The target was a DUF960 domain-containing protein from Enterococcus.

Target sequence: MFDNSQKRYVTRGVNTQISHQIQLACWRLIDRENQLDNELDYLQIFEFEVLTPRHLAIIHRQEEPERINRIIIELIECTILDTEKLWVIDDGSTQTMLLPEEY

Starting minibinder sequence: QSPQRVSFDGVRVEALEYTDEEARFRVTVVEDGRRRRQIVDMGLFDAEPLLDKYKLVVLSLVLLDDDGQPVLNVFFVVMERQN

This is the structural model for those sequences.
Amino acid sequence: MFDNSQKRYVTRGVNTQISHQIQLACWRLIDRENQLDNELDYLQIFEFEVLTPRHLAIIHRQEEPERINRIIIELIECTILDTEKLWVIDDGSTQTMLLPEEY
Amino acid sequence: QSPQRVSFDGVRVEALEYTDEEARFRVTVVEDGRRRRQIVDMGLFDAEPLLDKYKLVVLSLVLLDDDGQPVLNVFFVVMERQN
């Protein structure tokens, strides 16, 4: 799952609503789990909670095996985040970052 | 291109020096009203404890283009530790 040889895509909806800093964080969190040889579900779920104007909590979860991590990042001044949820799906050939409503 | 910094909940992390192989951070924590400061060197995807609650995690090191210009600076986050 989430093999580095697969192509990665981001939908237009994600690019419009979520700044690259946050997208990068989500991708790198998946990459780290893979580097640590932790089992990855085909669906990676990210939920966002603004803690302060400068701090964002990212809840990174999967269902099987059940895993949840909470990560705090500092937002840069021009950060865009117009949604509370983000999915990344590995369909066996490609990896796509998308909004749940785009599924 | 300014490196990321974090200052939150008694923890402050500042990137001092970084290469494509490692990053050096100044970490300041407040515990029991006392301030502690240390220098740590971390590689990609390493984790360093910050108090009982958190850990510092490196998600990216410097990435250069074909012209030697940075396209990505060091990127780190504070992750809650699992009990």

All structures and binding outcomes here were predicted by computation, and none was measured in an experiment.

The first round put phenylalanine in place of the binder's Arg5 and leucine in place of Glu80: predicted binding deteriorated sharply versus the starting design. Position 5, in the first strand, only grazed the target with either side chain. Leu80, in the last strand, kept the backbone pairing and side-chain contact with target Arg70 but could not form the salt bridge. Which mutation did the damage was unclear.

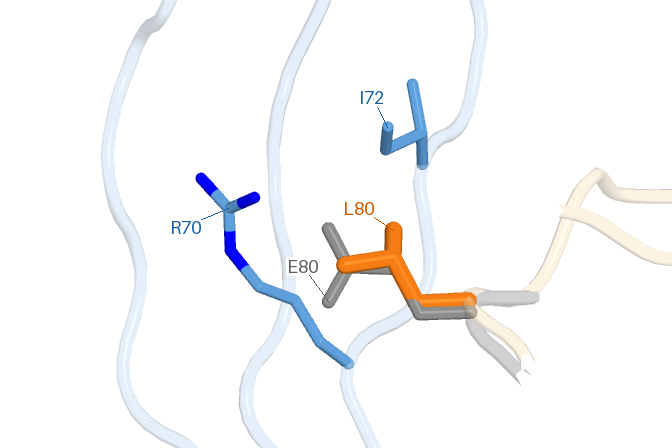
Leucine in place of Glu80 beside target Arg70 and Ile72, with the old side chain gray, the new one orange and the target's residues blue. Here and below, any dashes link polar atoms that lie close in one sampled model; the text follows the consensus of the predictions, so the two can differ.

Carrying leucine in place of Ala47 and valine in place of Leu72, the modelled complex appeared far less stable than with the current lead, still the starting design. Binder position 47 brushed target Arg32 before and after, and binder position 72 had no lasting contact. Binder Lys55 even lost its repulsive proximity to Arg32, so the contacts did not explain the decline.

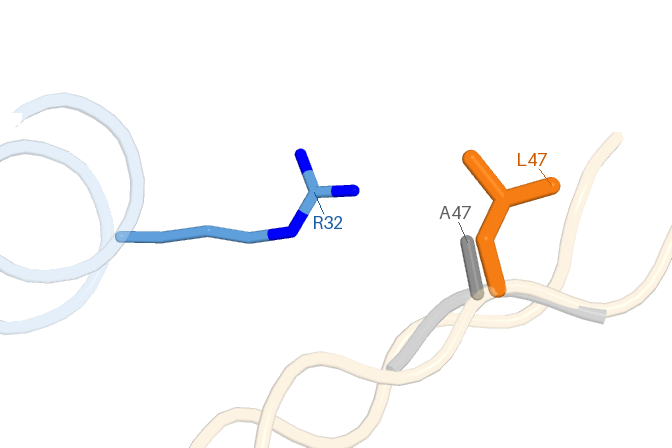
Leucine in place of Ala47, with target Arg32.

The sequence containing arginine in place of Phe8 and isoleucine in place of Leu59 was predicted to bind much more loosely than the current lead, with no reliable placement on the target. Phe8 had rested on target Leu51, His55 and Ile72, a largely nonpolar patch probably ill suited to a charge. Leu59 had lain against the target helix at Arg28 and Leu29, where isoleucine's different branching may have fitted poorly.

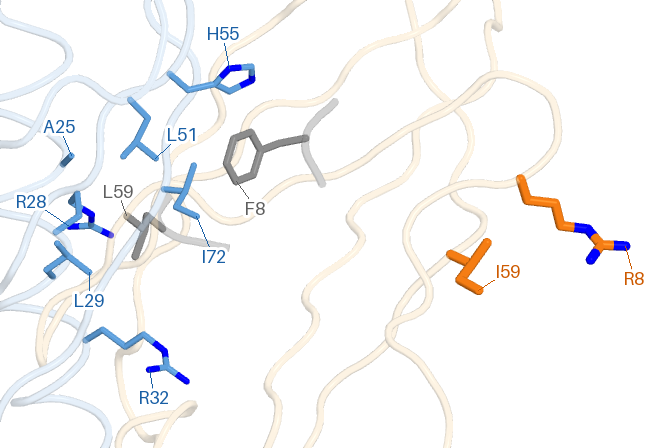
Arginine in place of Phe8 and isoleucine in place of Leu59, overlaid on the earlier pose, with target Arg28, Leu29, Leu51, His55 and Ile72.

Next came phenylalanine in place of Leu59 and asparagine in place of Phe75: computed binding fell far below the current lead's, and the docking became uncertain. Both binder positions had faced the target helix, Phe75 covering Leu24 and Ala25. A ring may have crowded position 59, while a small polar amide at 75 would have covered little of that nonpolar surface.

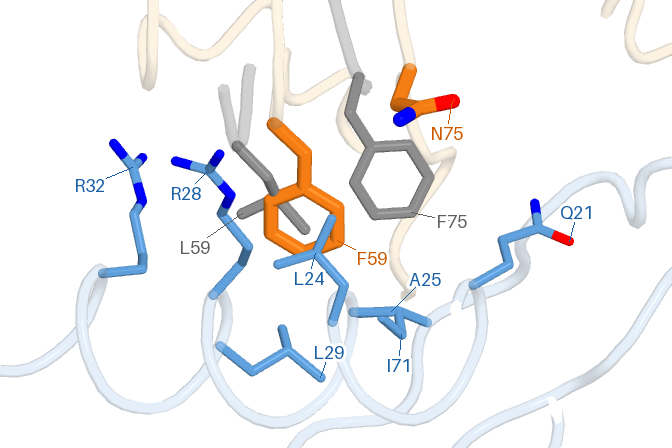
Phenylalanine in place of Leu59 and asparagine in place of Phe75, with target Leu24, Ala25, Arg28 and Leu29.

With valine in place of both Phe8 and Phe75, the predicted complex appeared less stable than the current lead's. Val8 still reached target Ile72 but not Leu51 or His55, and Val75 only skimmed target Leu24. A new hydrogen bond from the backbone of binder Arg5 to target Glu74 did not compensate. Being hydrophobic was apparently not enough without the reach of the rings.

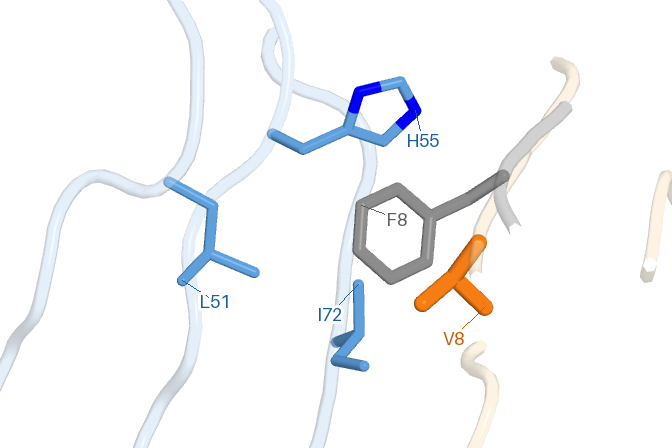
Valine in place of Phe8, with target Leu51, His55 and Ile72.

The sequence with aspartate in place of Arg5 and valine in place of Met79 was expected to bind far more weakly than the current lead. Position 5 stayed in marginal contact with target Glu74, and Val79 touched target Ile71 as methionine had. These unchanged contacts offered little explanation, although a shorter side chain at 79 may have fitted less snugly.

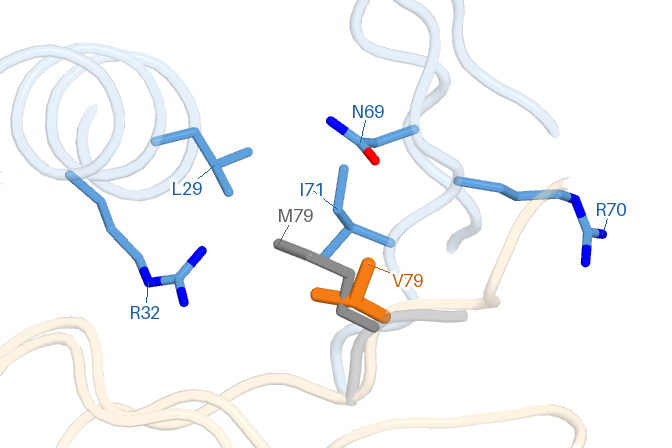
Valine in place of Met79, with target Leu29, Arg32 and Ile71.

Another round tried histidine in place of Ser7 and lysine in place of Leu59: predicted binding dropped steeply from the current lead's, leaving no dependable pose. Ser7 had hydrogen-bonded through its backbone to target His55. Lysine would have brought a positive charge beside target Arg28 and Arg32, where leucine had offered a nonpolar surface, though the histidine could also have contributed.

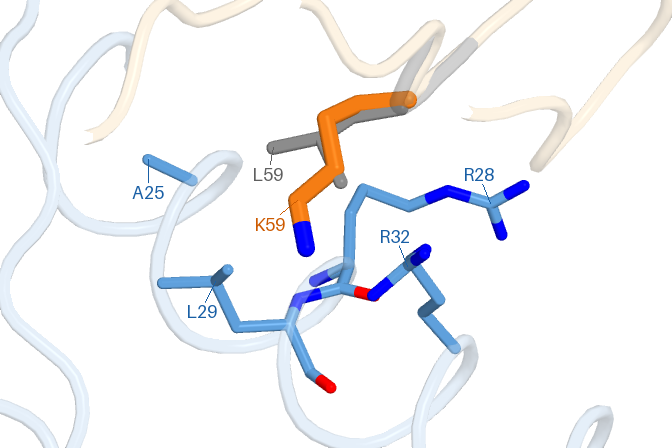
Lysine in place of Leu59, overlaid on the earlier pose, with target Arg28, Leu29 and Arg32.

Carrying isoleucine in place of Phe75 and phenylalanine in place of Gln82, the complex was computed to be less stable than the current lead's. Ile75 held target Leu24 but lost Ala25. In the binder's tail, Phe82 could not reproduce glutamine's hydrogen bonds to target Asn69 and the Ile68 backbone. Binder Ser7 and Phe8 also lost hold of target His55, although the Arg5 backbone gained a bond to target Glu74.

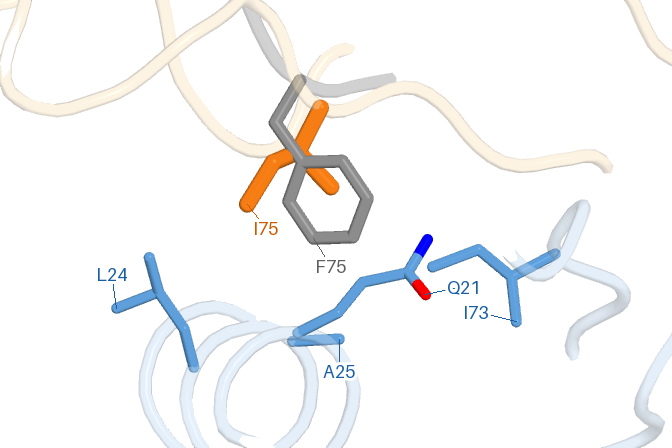
Isoleucine in place of Phe75, with target Gln21, Leu24 and Ala25.

The sequence containing histidine in place of Val6 and alanine in place of Ser60 was predicted to bind more tightly, and it became the current lead. Val6 had only brushed target Glu74, whereas His6 settled against target Ile72, and the neighboring Ser7 backbone gained a hydrogen bond to Glu74. Position 60 remained at the fringe of target Arg28. The longer reach at position 6 was the likelier cause, though it was not tested alone.

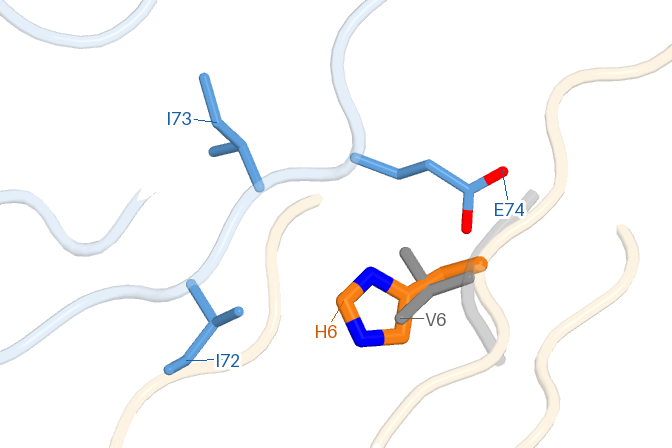
Histidine in place of Val6, with target Ile72, Ile73 and Glu74.

That design then received isoleucine in place of Met79 and leucine in place of Gln82: modelled binding deteriorated greatly versus the current lead. Ile79 touched target Asn69 as well as Ile71, Leu82 paired its backbone with target Ile68 and lay against Arg70, and binder Phe75 reached target Ile73. However, glutamine's side-chain hydrogen bonds disappeared, as did the bond from binder Ser7 to Glu74 and the packing of Phe8 on Leu51 and Glu80 on Arg70. The local gains may have come at the expense of the overall fit.

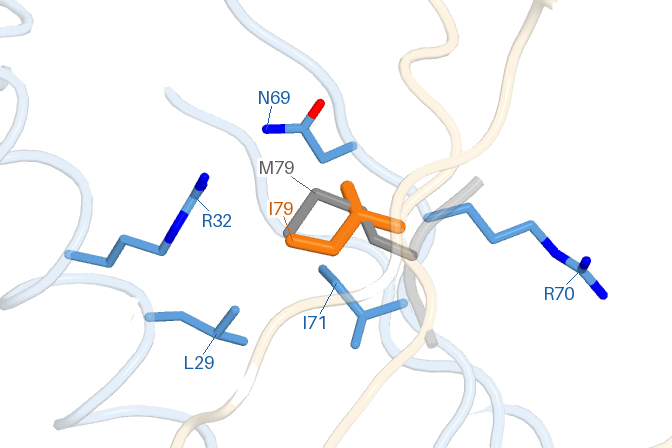
Isoleucine in place of Met79, with target Asn69, Arg70 and Ile71.

With methionine in place of His6 and lysine in place of Glu80, the predicted complex appeared about as stable as the current lead's, and the lead was kept. Met6 spread across target Ile72, Ile73 and Glu74, and binder Pro3 gained contact with Glu74 and Ile76. Lys80 gave up the salt bridge to target Arg70 but retained the backbone pairing and packing. Either the salt bridge mattered little or the new contacts offset its loss.

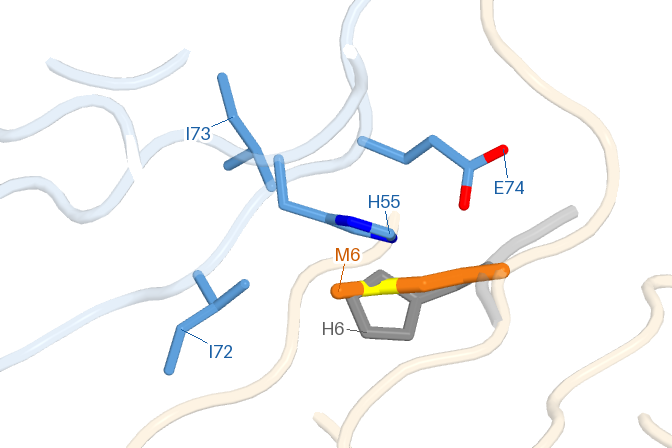
Methionine in place of His6, with target Ile72, Ile73 and Glu74.

The sequence with isoleucine in place of Phe75 and asparagine in place of Met79 bound much more loosely than the current lead in the prediction, and its position was uncertain. Phe75 had covered target Gln21, Leu24 and Ala25, and Met79 had met target Ile71. Ile75 had still allowed docking in an earlier design, which cast suspicion on the polar asparagine facing Ile71.

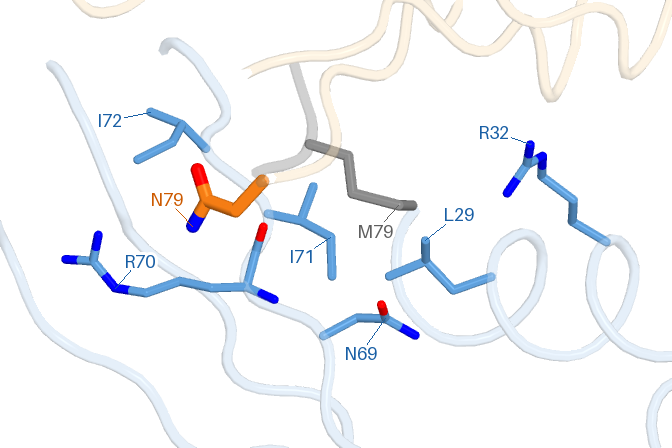
Asparagine in place of Met79, overlaid on the earlier pose, with target Leu29, Arg32 and Ile71.

A further round put aspartate in place of His6 and methionine in place of Phe8: predicted binding worsened greatly against the current lead, with no convincing docked arrangement. Both original rings had leaned on target Ile72. Aspartate would have set a negative charge near target Glu74, and flexible methionine may have been a poor substitute for a flat ring against Leu51 and His55.

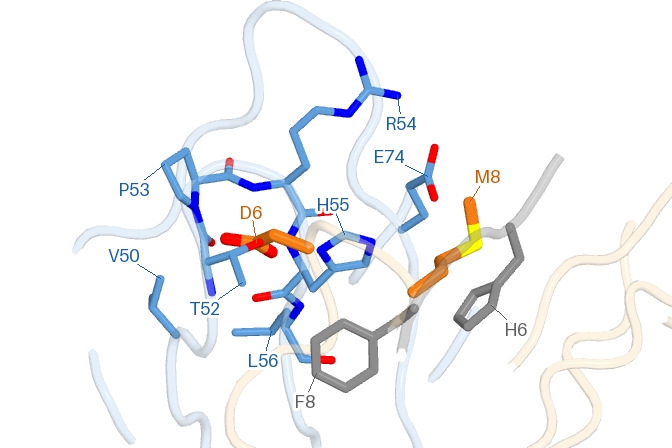
Aspartate in place of His6 and methionine in place of Phe8, overlaid on the earlier pose, with target His55 and Glu74.

Carrying glutamate in place of Leu59 and threonine in place of Val78, the modelled complex appeared far less stable than the current lead's and had no well-defined geometry. Val78 had paired with target Ile72 through its backbone, which threonine could in principle also do. Leu59 had nestled among target Arg28, Leu29 and Arg32. Despite those arginines, a negative charge fared no better than a positive one, suggesting a need for nonpolar shape.

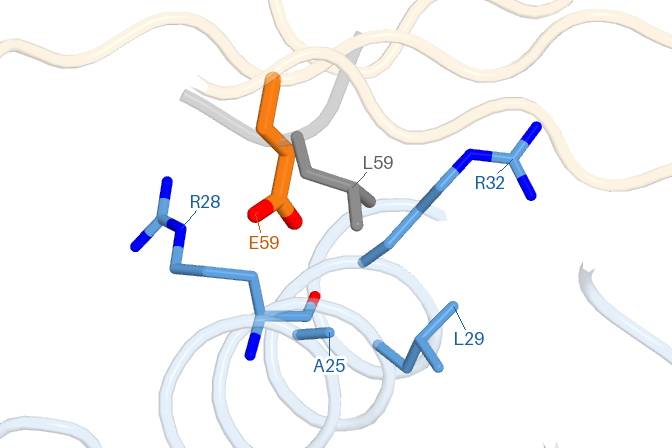
Glutamate in place of Leu59, overlaid on the earlier pose, with target Arg28, Leu29 and Arg32.

The sequence containing proline in place of Ser7 and alanine in place of Gln82 was expected to bind far more loosely than the current lead and could not be placed reliably. The Ser7 backbone had bonded to target His55 and Glu74, and proline, which lacks a backbone NH, may have disrupted that strand. Alanine could not supply glutamine's bonds to target Ile68 and Asn69.

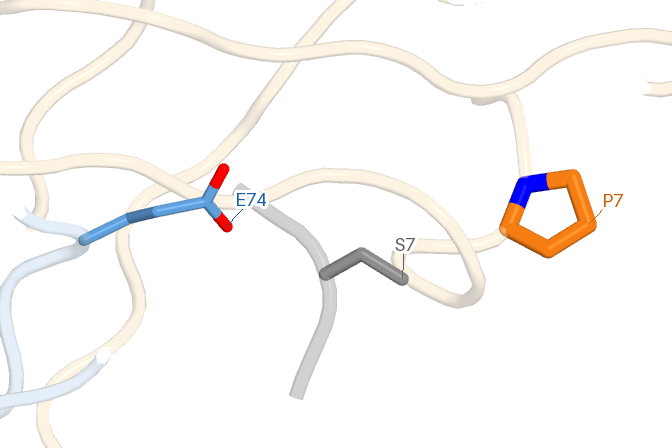
Proline in place of Ser7, overlaid on the earlier pose, with target Glu74.

Then came phenylalanine in place of His6 and asparagine in place of the binder's Gln69: predicted binding improved, and this design became the current lead. Phe6 extended histidine's contact with target Ile72 to Ile73 and Glu74, while binder position 69 had no persistent target contact in either form. A larger nonpolar face along the target strand was the plausible explanation, though the mutations were not separated.

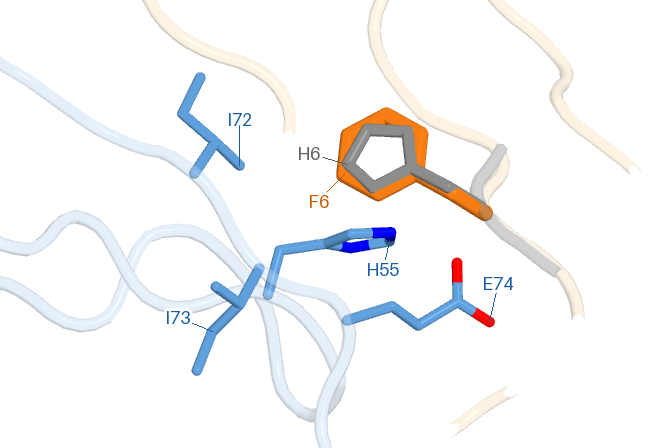
Phenylalanine in place of His6, with target Ile72, Ile73 and Glu74.

With asparagine in place of Phe6 and glutamate in place of Met79, the computed complex appeared much less stable than the current lead's, and no trustworthy pose emerged. Both mutations put polar groups where nonpolar side chains had met the target strand, Phe6 from Ile72 to Glu74 and Met79 at Ile71. Covering isoleucines with an amide or a carboxylate was probably costly.

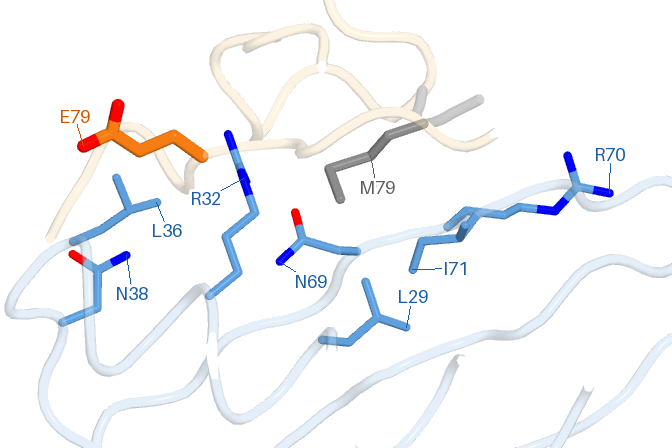
Glutamate in place of Met79, overlaid on the earlier pose, with target Leu29, Arg32 and Ile71.

The best design overall carried phenylalanine in place of Val6, alanine in place of Ser60 and asparagine in place of Gln69. It was predicted to bind far better than the starting design, with a confidently modelled interface.

Final sequence: QSPQRFSFDGVRVEALEYTDEEARFRVTVVEDGRRRRQIVDMGLFDAEPLLDKYKLVVLALVLLDDDGNPVLNVFFVVMERQN

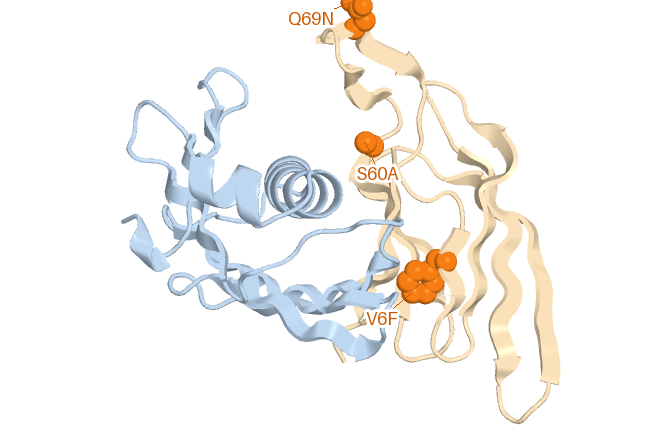
The whole final complex, with the target pale blue, the binder pale orange and the side chains that differ from the start as orange spheres.

The predictions favored a binder that paired with the target's strand, through the backbones of Val78 and Glu80 against target Ile72 and Arg70, and covered the nonpolar surfaces on either side. On the sheet, they favored a large uncharged side chain at binder position 6, best of all phenylalanine, along with Phe8 over target Leu51, His55 and Ile72. Ser7 and Gln82 supplied hydrogen bonds at the ends. Toward the helix, they favored leucine at binder position 59 and phenylalanine at 75, with methionine at 79 against target Ile71. Binder Phe45 and Val57 by target Arg32, and Val77 on Ile71 and Ile73, also contributed contacts but were never varied.

Because mutations came in pairs, individual preferences remained inferences, and the need for the salt bridge at binder position 80 was unresolved. The predictions argued against charged or small polar side chains at binder positions 6, 8, 59, 75 and 79, proline at 7, losing the amide at 82, and trading Phe8, Leu59, Phe75 or Met79 for hydrophobic residues of a different shape.